# Engineering a nanobody against a potato inhibitor I-type protein

The target is a serine protease inhibitor of the potato inhibitor I-type family, from Mesangiospermae.

Target sequence: MSTICEGKSSWPELVGARGDAAAATIERENPRVDAIVIREGSFVTADFRCDRVRVWVNSNRVVVRPPVIG

Starting nanobody, numbered sequentially rather than by an antibody scheme: EVQLVESGGGLVQAGGSLRLSCAASGFTVGDFRSDWYRQAPGKQRVVVASISKRGGTGYSNSVKGRFTISRDNAKNTVYLQMNSLKPEDTAVYYCAAYVMDPGTGIYDKYWGQGTQVTVSS

Folding the sequences together gives this model.
Amino acid sequence: MSTICEGKSSWPELVGARGDAAAATIERENPRVDAIVIREGSFVTADFRCDRVRVWVNSNRVVVRPPVIG
Amino acid sequence: EVQLVESGGGLVQAGGSLRLSCAASGFTVGDFRSDWYRQAPGKQRVVVASISKRGGTGYSNSVKGRFTISRDNAKNTVYLQMNSLKPEDTAVYYCAAYVMDPGTGIYDKYWGQGTQVTVSS
């Protein structure tokens, strides 16, 4: 996909943070995105969105992957 | 207890307009992201419009300039205004929302049943 998305697009520094805190940080740092905390292993649609960041958390609600726009 | 119910689909001639409605229950539409998807015969379901938690909108290239997503918080409803309809817009249209469980802070995606839009030439 050759989509250009505005603003910060990746938050690798948030791996290991609590999901709710990570989502708040993401939305503060890029006000154009919705940060969506979801459970590791959830099925998701294959679509790409410049206005969405999925925040994958484990059972302890800790971020397990770098959050990225998509 | 989250439910999304689409309505407003039907048969329309090319060049015409339709407004789809997605009535929500079990959550407040103004608090969460909503999308409209469509699925044409033999194709995968694809997003056509979205409205963010903050009200920002986005569109696929195929509908940009012709479709408008909006919401009415008083009626707890998300809309898709579809203008200048083409036969290629024929599909089942689905409303979807990401809704957070207040007990866990985790979002799930919910879908309506879909509404058929058929555009004849």

Every structure and every effect on binding described here is a computational prediction, not a measurement.

## CDR1, CDR2 and the target's charged surface

Against the target, the S50R variant is predicted to perform far worse than the starting design, which remains the incumbent. Binder S50, in CDR2, hydrogen-bonds to target R49. The variant has no reliable pose, but arginine plausibly crowds this site and brings like charges together.

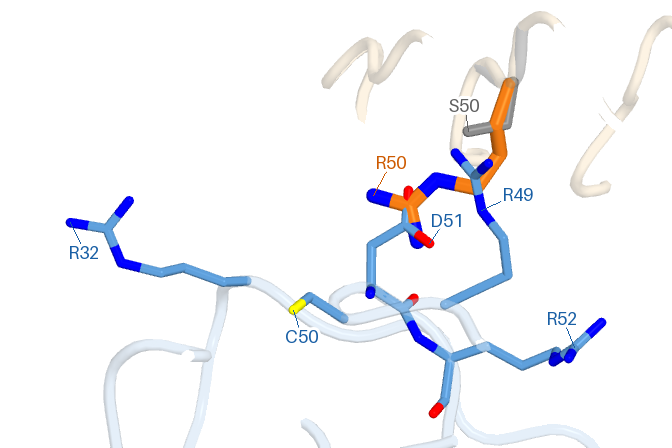
S50R laid onto the earlier pose near target R49 and D51, with the old side chain gray, the new one orange and target residues blue. Dashes in these pictures mark polar contacts in a single prediction; a bond that most other predictions lack is treated as absent in the text.

Predicted binding under R33I+D101N+G103S is severely impaired. Binder R33, in CDR1, forms salt bridges with target D34 and D51, which isoleucine cannot make. In CDR3, D101 has no steady contact and G103 only grazes target R61. Losing the bridges may matter, but the pose is uncertain and no edit is isolated.

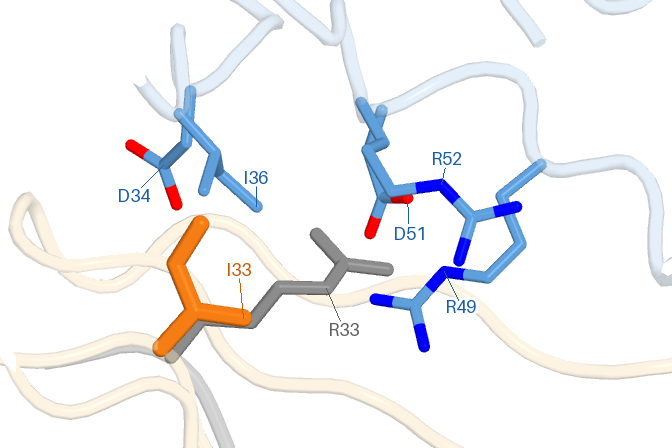
R33I beside target D34, R49, D51 and R52.

For the K53A variant, the computed result is a large loss relative to the incumbent. Binder K53, in CDR2, forms a salt bridge with target E27, rests against target D34 and bonds to it through the backbone. The variant cannot be placed confidently; alanine presumably lacks the reach and charge to engage the target's glutamate.

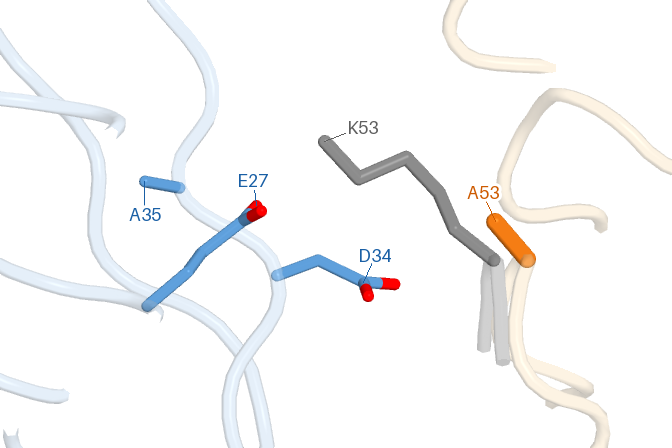
K53A laid onto the earlier pose, with target E27, D34 and A35.

The R33E+Y59F+G105S variant is predicted to perform worse than the incumbent. Binder Y59 in CDR2 and G105 in CDR3 only brush target R49 and V37, respectively, while R33E puts an acid where target D34 and D51 had a positive partner. Repulsion is plausible, though combined edits and an unresolved pose leave the cause open.

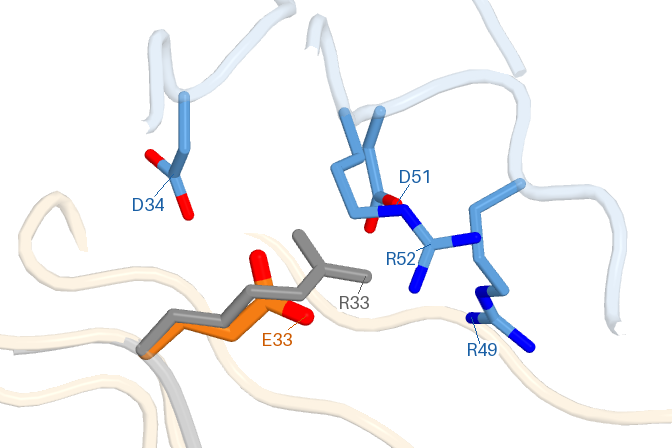
R33E laid onto the earlier pose, with target D34, R49, D51 and R52.

Modelled binding under T104Y is greatly impaired. Binder T104, in CDR3, makes only glancing contact with target R61, and the variant yields no dependable pose. So slight a contact does not explain the loss, although the loop may lack room for an aromatic ring.

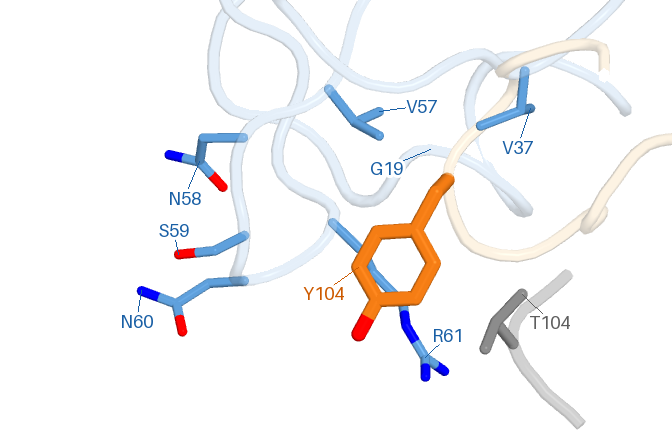
T104Y laid onto the earlier pose near target V37, V57 and R61.

For S50E, the prediction is a loss relative to the incumbent. Glutamate might seem a natural partner for target R49, to which the serine hydrogen-bonds, but target D47 and D51 also lie nearby, and no clear pose emerges. Since either charge fares poorly, binder position 50 appears to suit a small, neutral side chain.

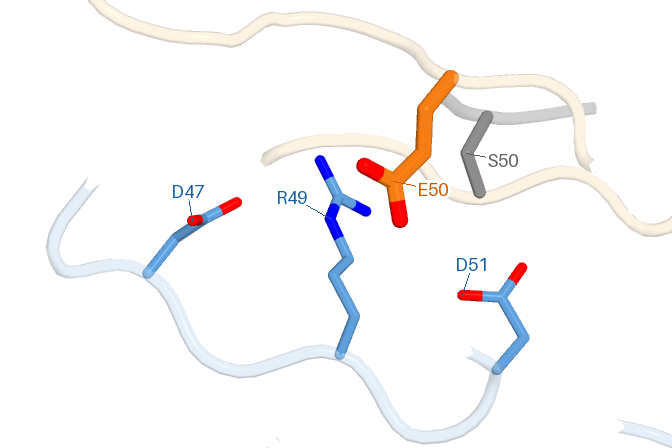
S50E among target D47, R49 and D51.

## The CDR3 strand pairing and the polar contacts around it

The Y107H variant is predicted to perform better than the starting design and becomes the incumbent. Binder Y107, in CDR3, lies against target I36 and V37 and pairs backbone to backbone with the latter. Histidine keeps all this and adds a hydrogen bond to the backbone of target V37, while the backbone of binder G103 gains one to target R61. The smaller ring, with its polar nitrogens, probably suits this target strand better.

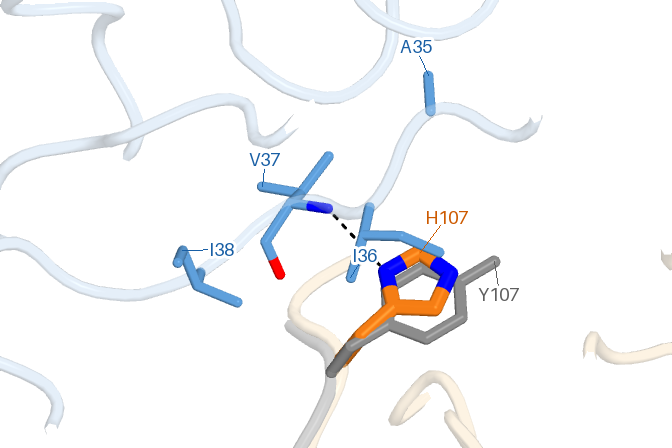
Y107H alongside target A35, I36, V37 and I38.

Predicted binding under K53Y is severely impaired. The incumbent's lysine bridges to target E27 and makes a backbone hydrogen bond to target D34, whereas the tyrosine variant has no trustworthy pose. With both a small and a large neutral replacement faring badly, the positive charge looks important.

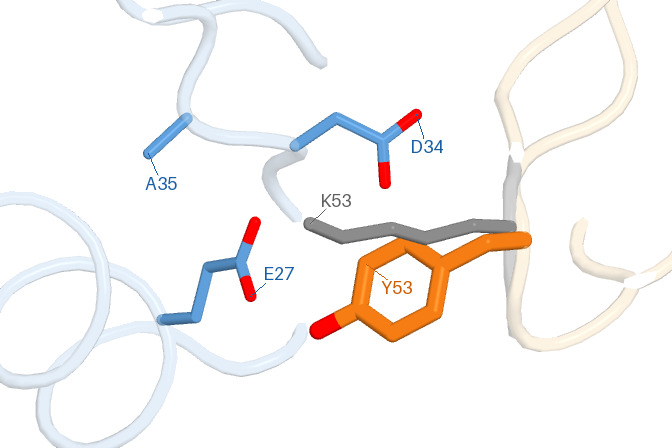
K53Y laid onto the earlier pose, with target E27, D34 and A35.

For G103R, the computed result is parity with the incumbent, so glycine stays. Both residues hydrogen-bond to target R61 through the binder's backbone. That contact needs no particular side chain, which may explain why arginine is tolerated but adds nothing.

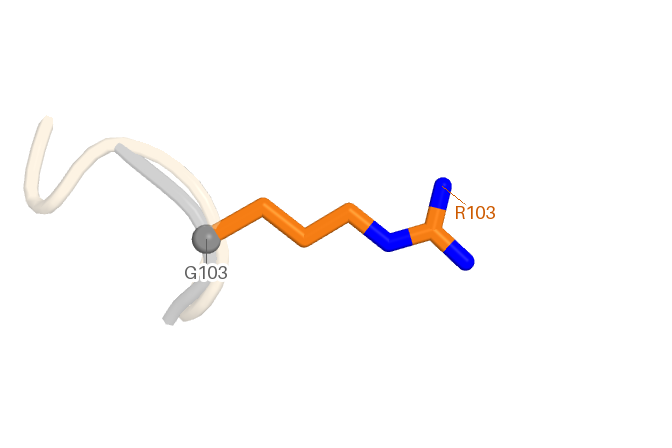
G103R, with no target residue close enough to be drawn.

The K53N+T104W+H107Y variant is predicted to perform far worse than the incumbent. It removes the charge that pairs with target E27, places a large ring near target R61 and gives up the histidine that bonds to target V37. Its pose is uncertain and the blame cannot be divided, though each edit runs against an earlier single-edit result.

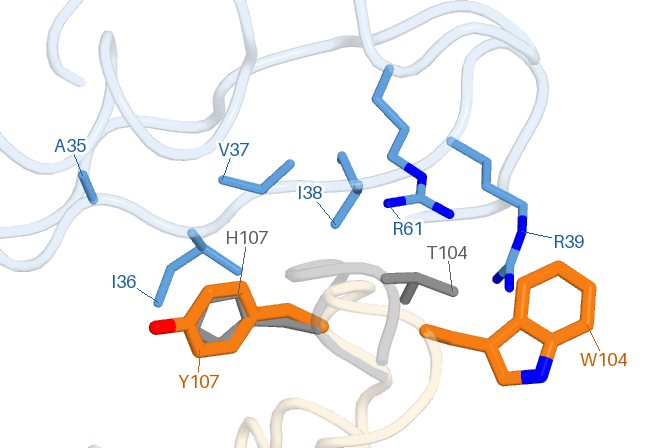
H107Y and T104W laid onto the earlier pose near target I36, V37, R39 and R61.

Modelled binding under R33E alone is impaired. The arginine's salt bridges to target D34 and D51 give way to one between the glutamate and target R52, and the pose shifts. Binder S52 gains a hydrogen bond to target D51, but binder Y37 loses its bond to target D47, and binder K53 moves its salt bridge from target E27 to D34. A new ion pair can apparently cost more in displaced neighbors than it returns.

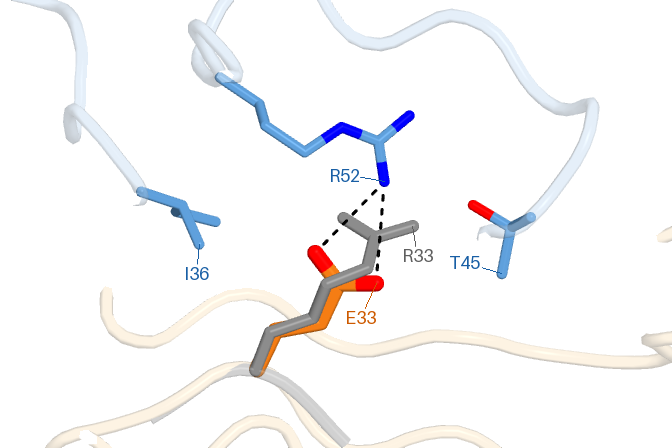
R33E with the old binder laid onto the new pose, near target I36, T45 and R52.

For R33H+G58Y+T104D, the prediction is a loss relative to the incumbent. Binder H33 replaces the arginine's salt bridges with hydrogen bonds to target D34 and R49. Where contact was marginal, binder Y58 in CDR2 now leans on target R49, and binder D104 bridges to target R39. However, binder Y37, Y98 and G103 lose hydrogen bonds to target D47, R52 and R61, respectively. These losses may outweigh the gains, but cannot be traced to one edit.

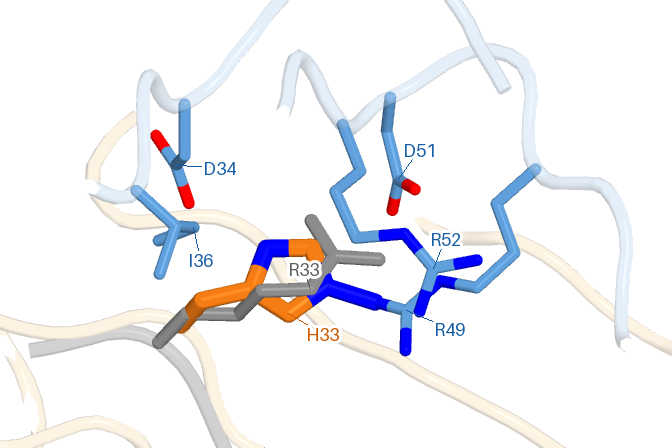
R33H beside target D34, I36, R49 and D51.

## Packing around target D34, I36 and D51

The S52I variant is predicted to outperform the incumbent and is carried forward with Y107H. Serine at this CDR2 position scarcely reaches target D34, whereas isoleucine nestles against target R32, D34 and D51. Binder R54 also gains a hydrogen bond to the backbone of target E27, although binder Y98 loses its bond to target R52 and binder I106 leaves target R39. Charged residues offer carbon surface too, and covering it probably accounts for the gain.

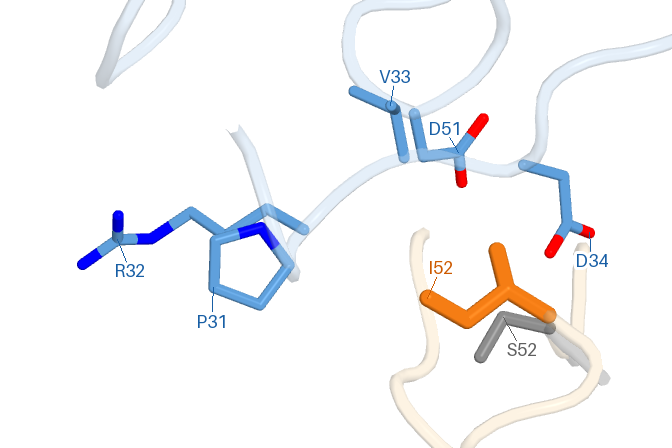
S52I beside target R32, V33, D34 and D51.

Predicted binding under G58L is improved, and the edit joins the incumbent. Glycine only skims target R49 and D51; leucine packs against both and makes a backbone hydrogen bond to the arginine. Binder I52 now reaches target V33, while binder R33 loses its bridge to target D34. The leucine seems to extend the close fit of CDR2 along this target loop.

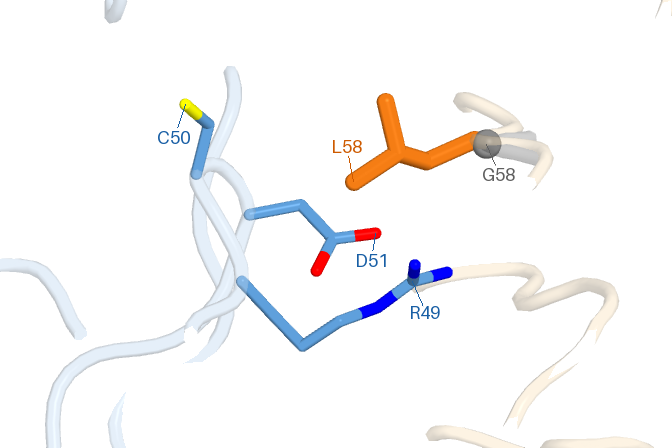
G58L next to target R49, C50 and D51.

For I52L, the computed result is a large loss relative to the incumbent. Leucine retains contact with target D34 and D51 but not R32 and V33. Among other changes, binder R33 regains its bridge to target D34 and binder Y37 loses its bond to target D47. The two side chains are isomers, so shape is the likely cause: branching nearer the backbone appears to fit better.

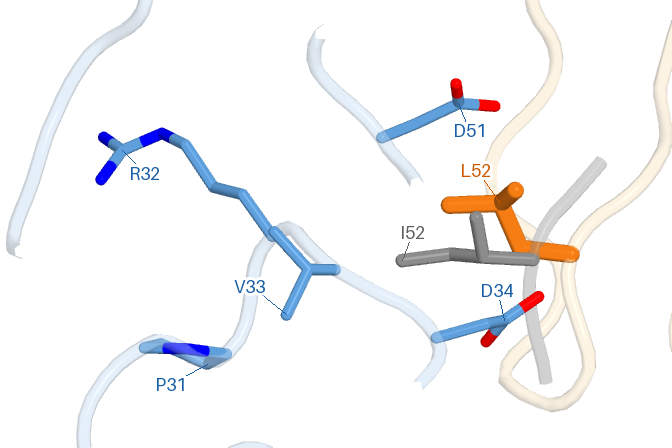
I52L beside target R32, V33, D34 and D51.

The Y98L variant is predicted to perform on par with the incumbent, which keeps its tyrosine. Either CDR3 side chain rests on target I36, suggesting that hydrophobic contact suffices here. Elsewhere the changes may cancel: binder R33 trades packing against target R52 for a bridge to target D34, and binder Y37 loses its bond to target D47.

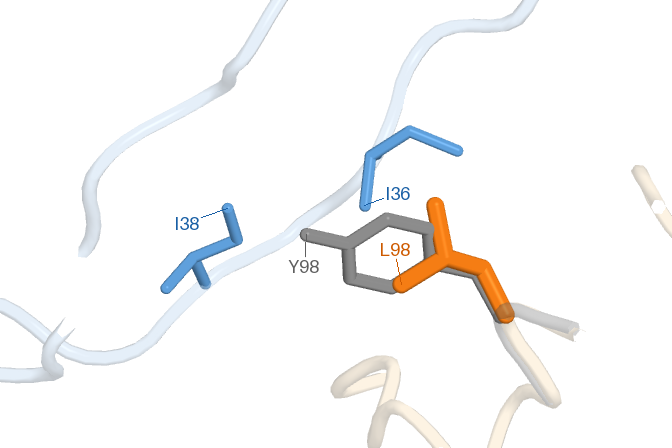
Y98L near target I36 and I38.

Modelled binding under R33M+D35S+K109I is improved, and all three edits are kept. Methionine gives up the salt bridge to target D51 but lies against target D34, R49, D51 and R52, and removes a positive charge from beside target R49. In CDR1, S35 hydrogen-bonds to that same arginine, where aspartate had no steady contact. CDR3 position 109 only grazes target T45 before and after.

Binder Y37 and S50 gain hydrogen bonds to target R49 and D51, respectively, while binder L58 loses its backbone bond and the framework packing around target T45 and D47 rearranges. A neutral, hydrogen-bonding setting may suit target R49 better, but no single edit can take the credit.

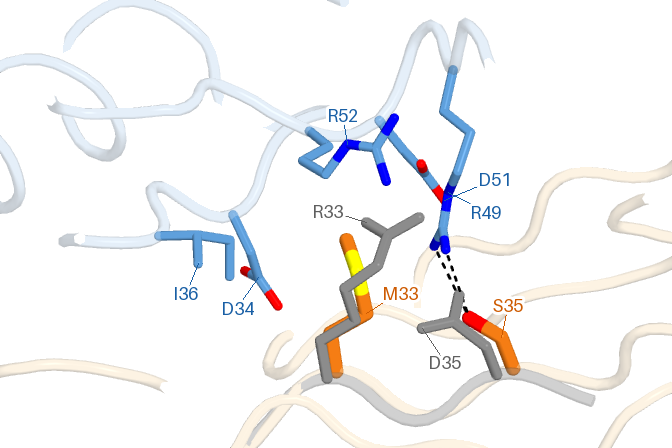
R33M and D35S near target D34, R49, D51 and R52.

## The interface as a whole

The best design overall carries R33M+D35S+S52I+G58L+Y107H+K109I. It is predicted to bind far better than the start, and its interface is modelled with confidence.

Final sequence: EVQLVESGGGLVQAGGSLRLSCAASGFTVGDFMSSWYRQAPGKQRVVVASIIKRGGTLYSNSVKGRFTISRDNAKNTVYLQMNSLKPEDTAVYYCAAYVMDPGTGIHDIYWGQGTQVTVSS

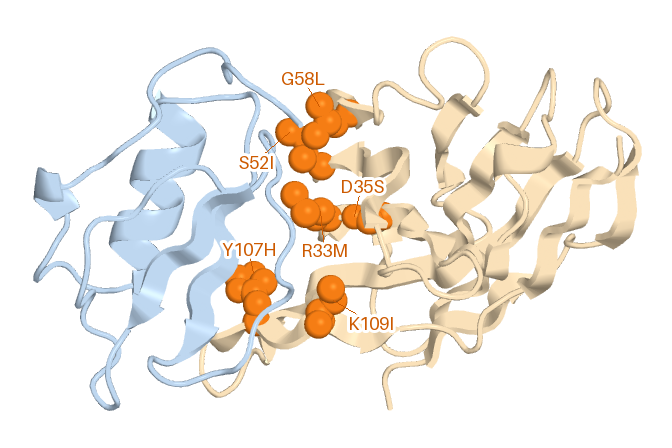
The final complex, with the target pale blue, the binder pale orange and the side chains that differ from the start as orange spheres.

The predictions favor a binder that meets the target's charged loop around D47, R49 and D51 with neutral side chains. Binder S35, S50 and framework Y37 supply hydroxyl groups, while M33, L58 and framework V47 supply packing, and framework W111 covers target T45. The support for M33 and S35 applies only to their combination with I109. Beside this loop, the models prefer isoleucine at binder position 52 and a lysine at 53 to reach target E27. Along the target strand at I36 and V37, they favor histidine at binder position 107 and accept tyrosine or leucine at 98.

On the binder, the predictions argue against either charge at 50, glutamate at 33, leucine at 52, a neutral replacement at 53 and a bulky aromatic at 104. They also favor judging each new contact together with the neighboring contacts it displaces.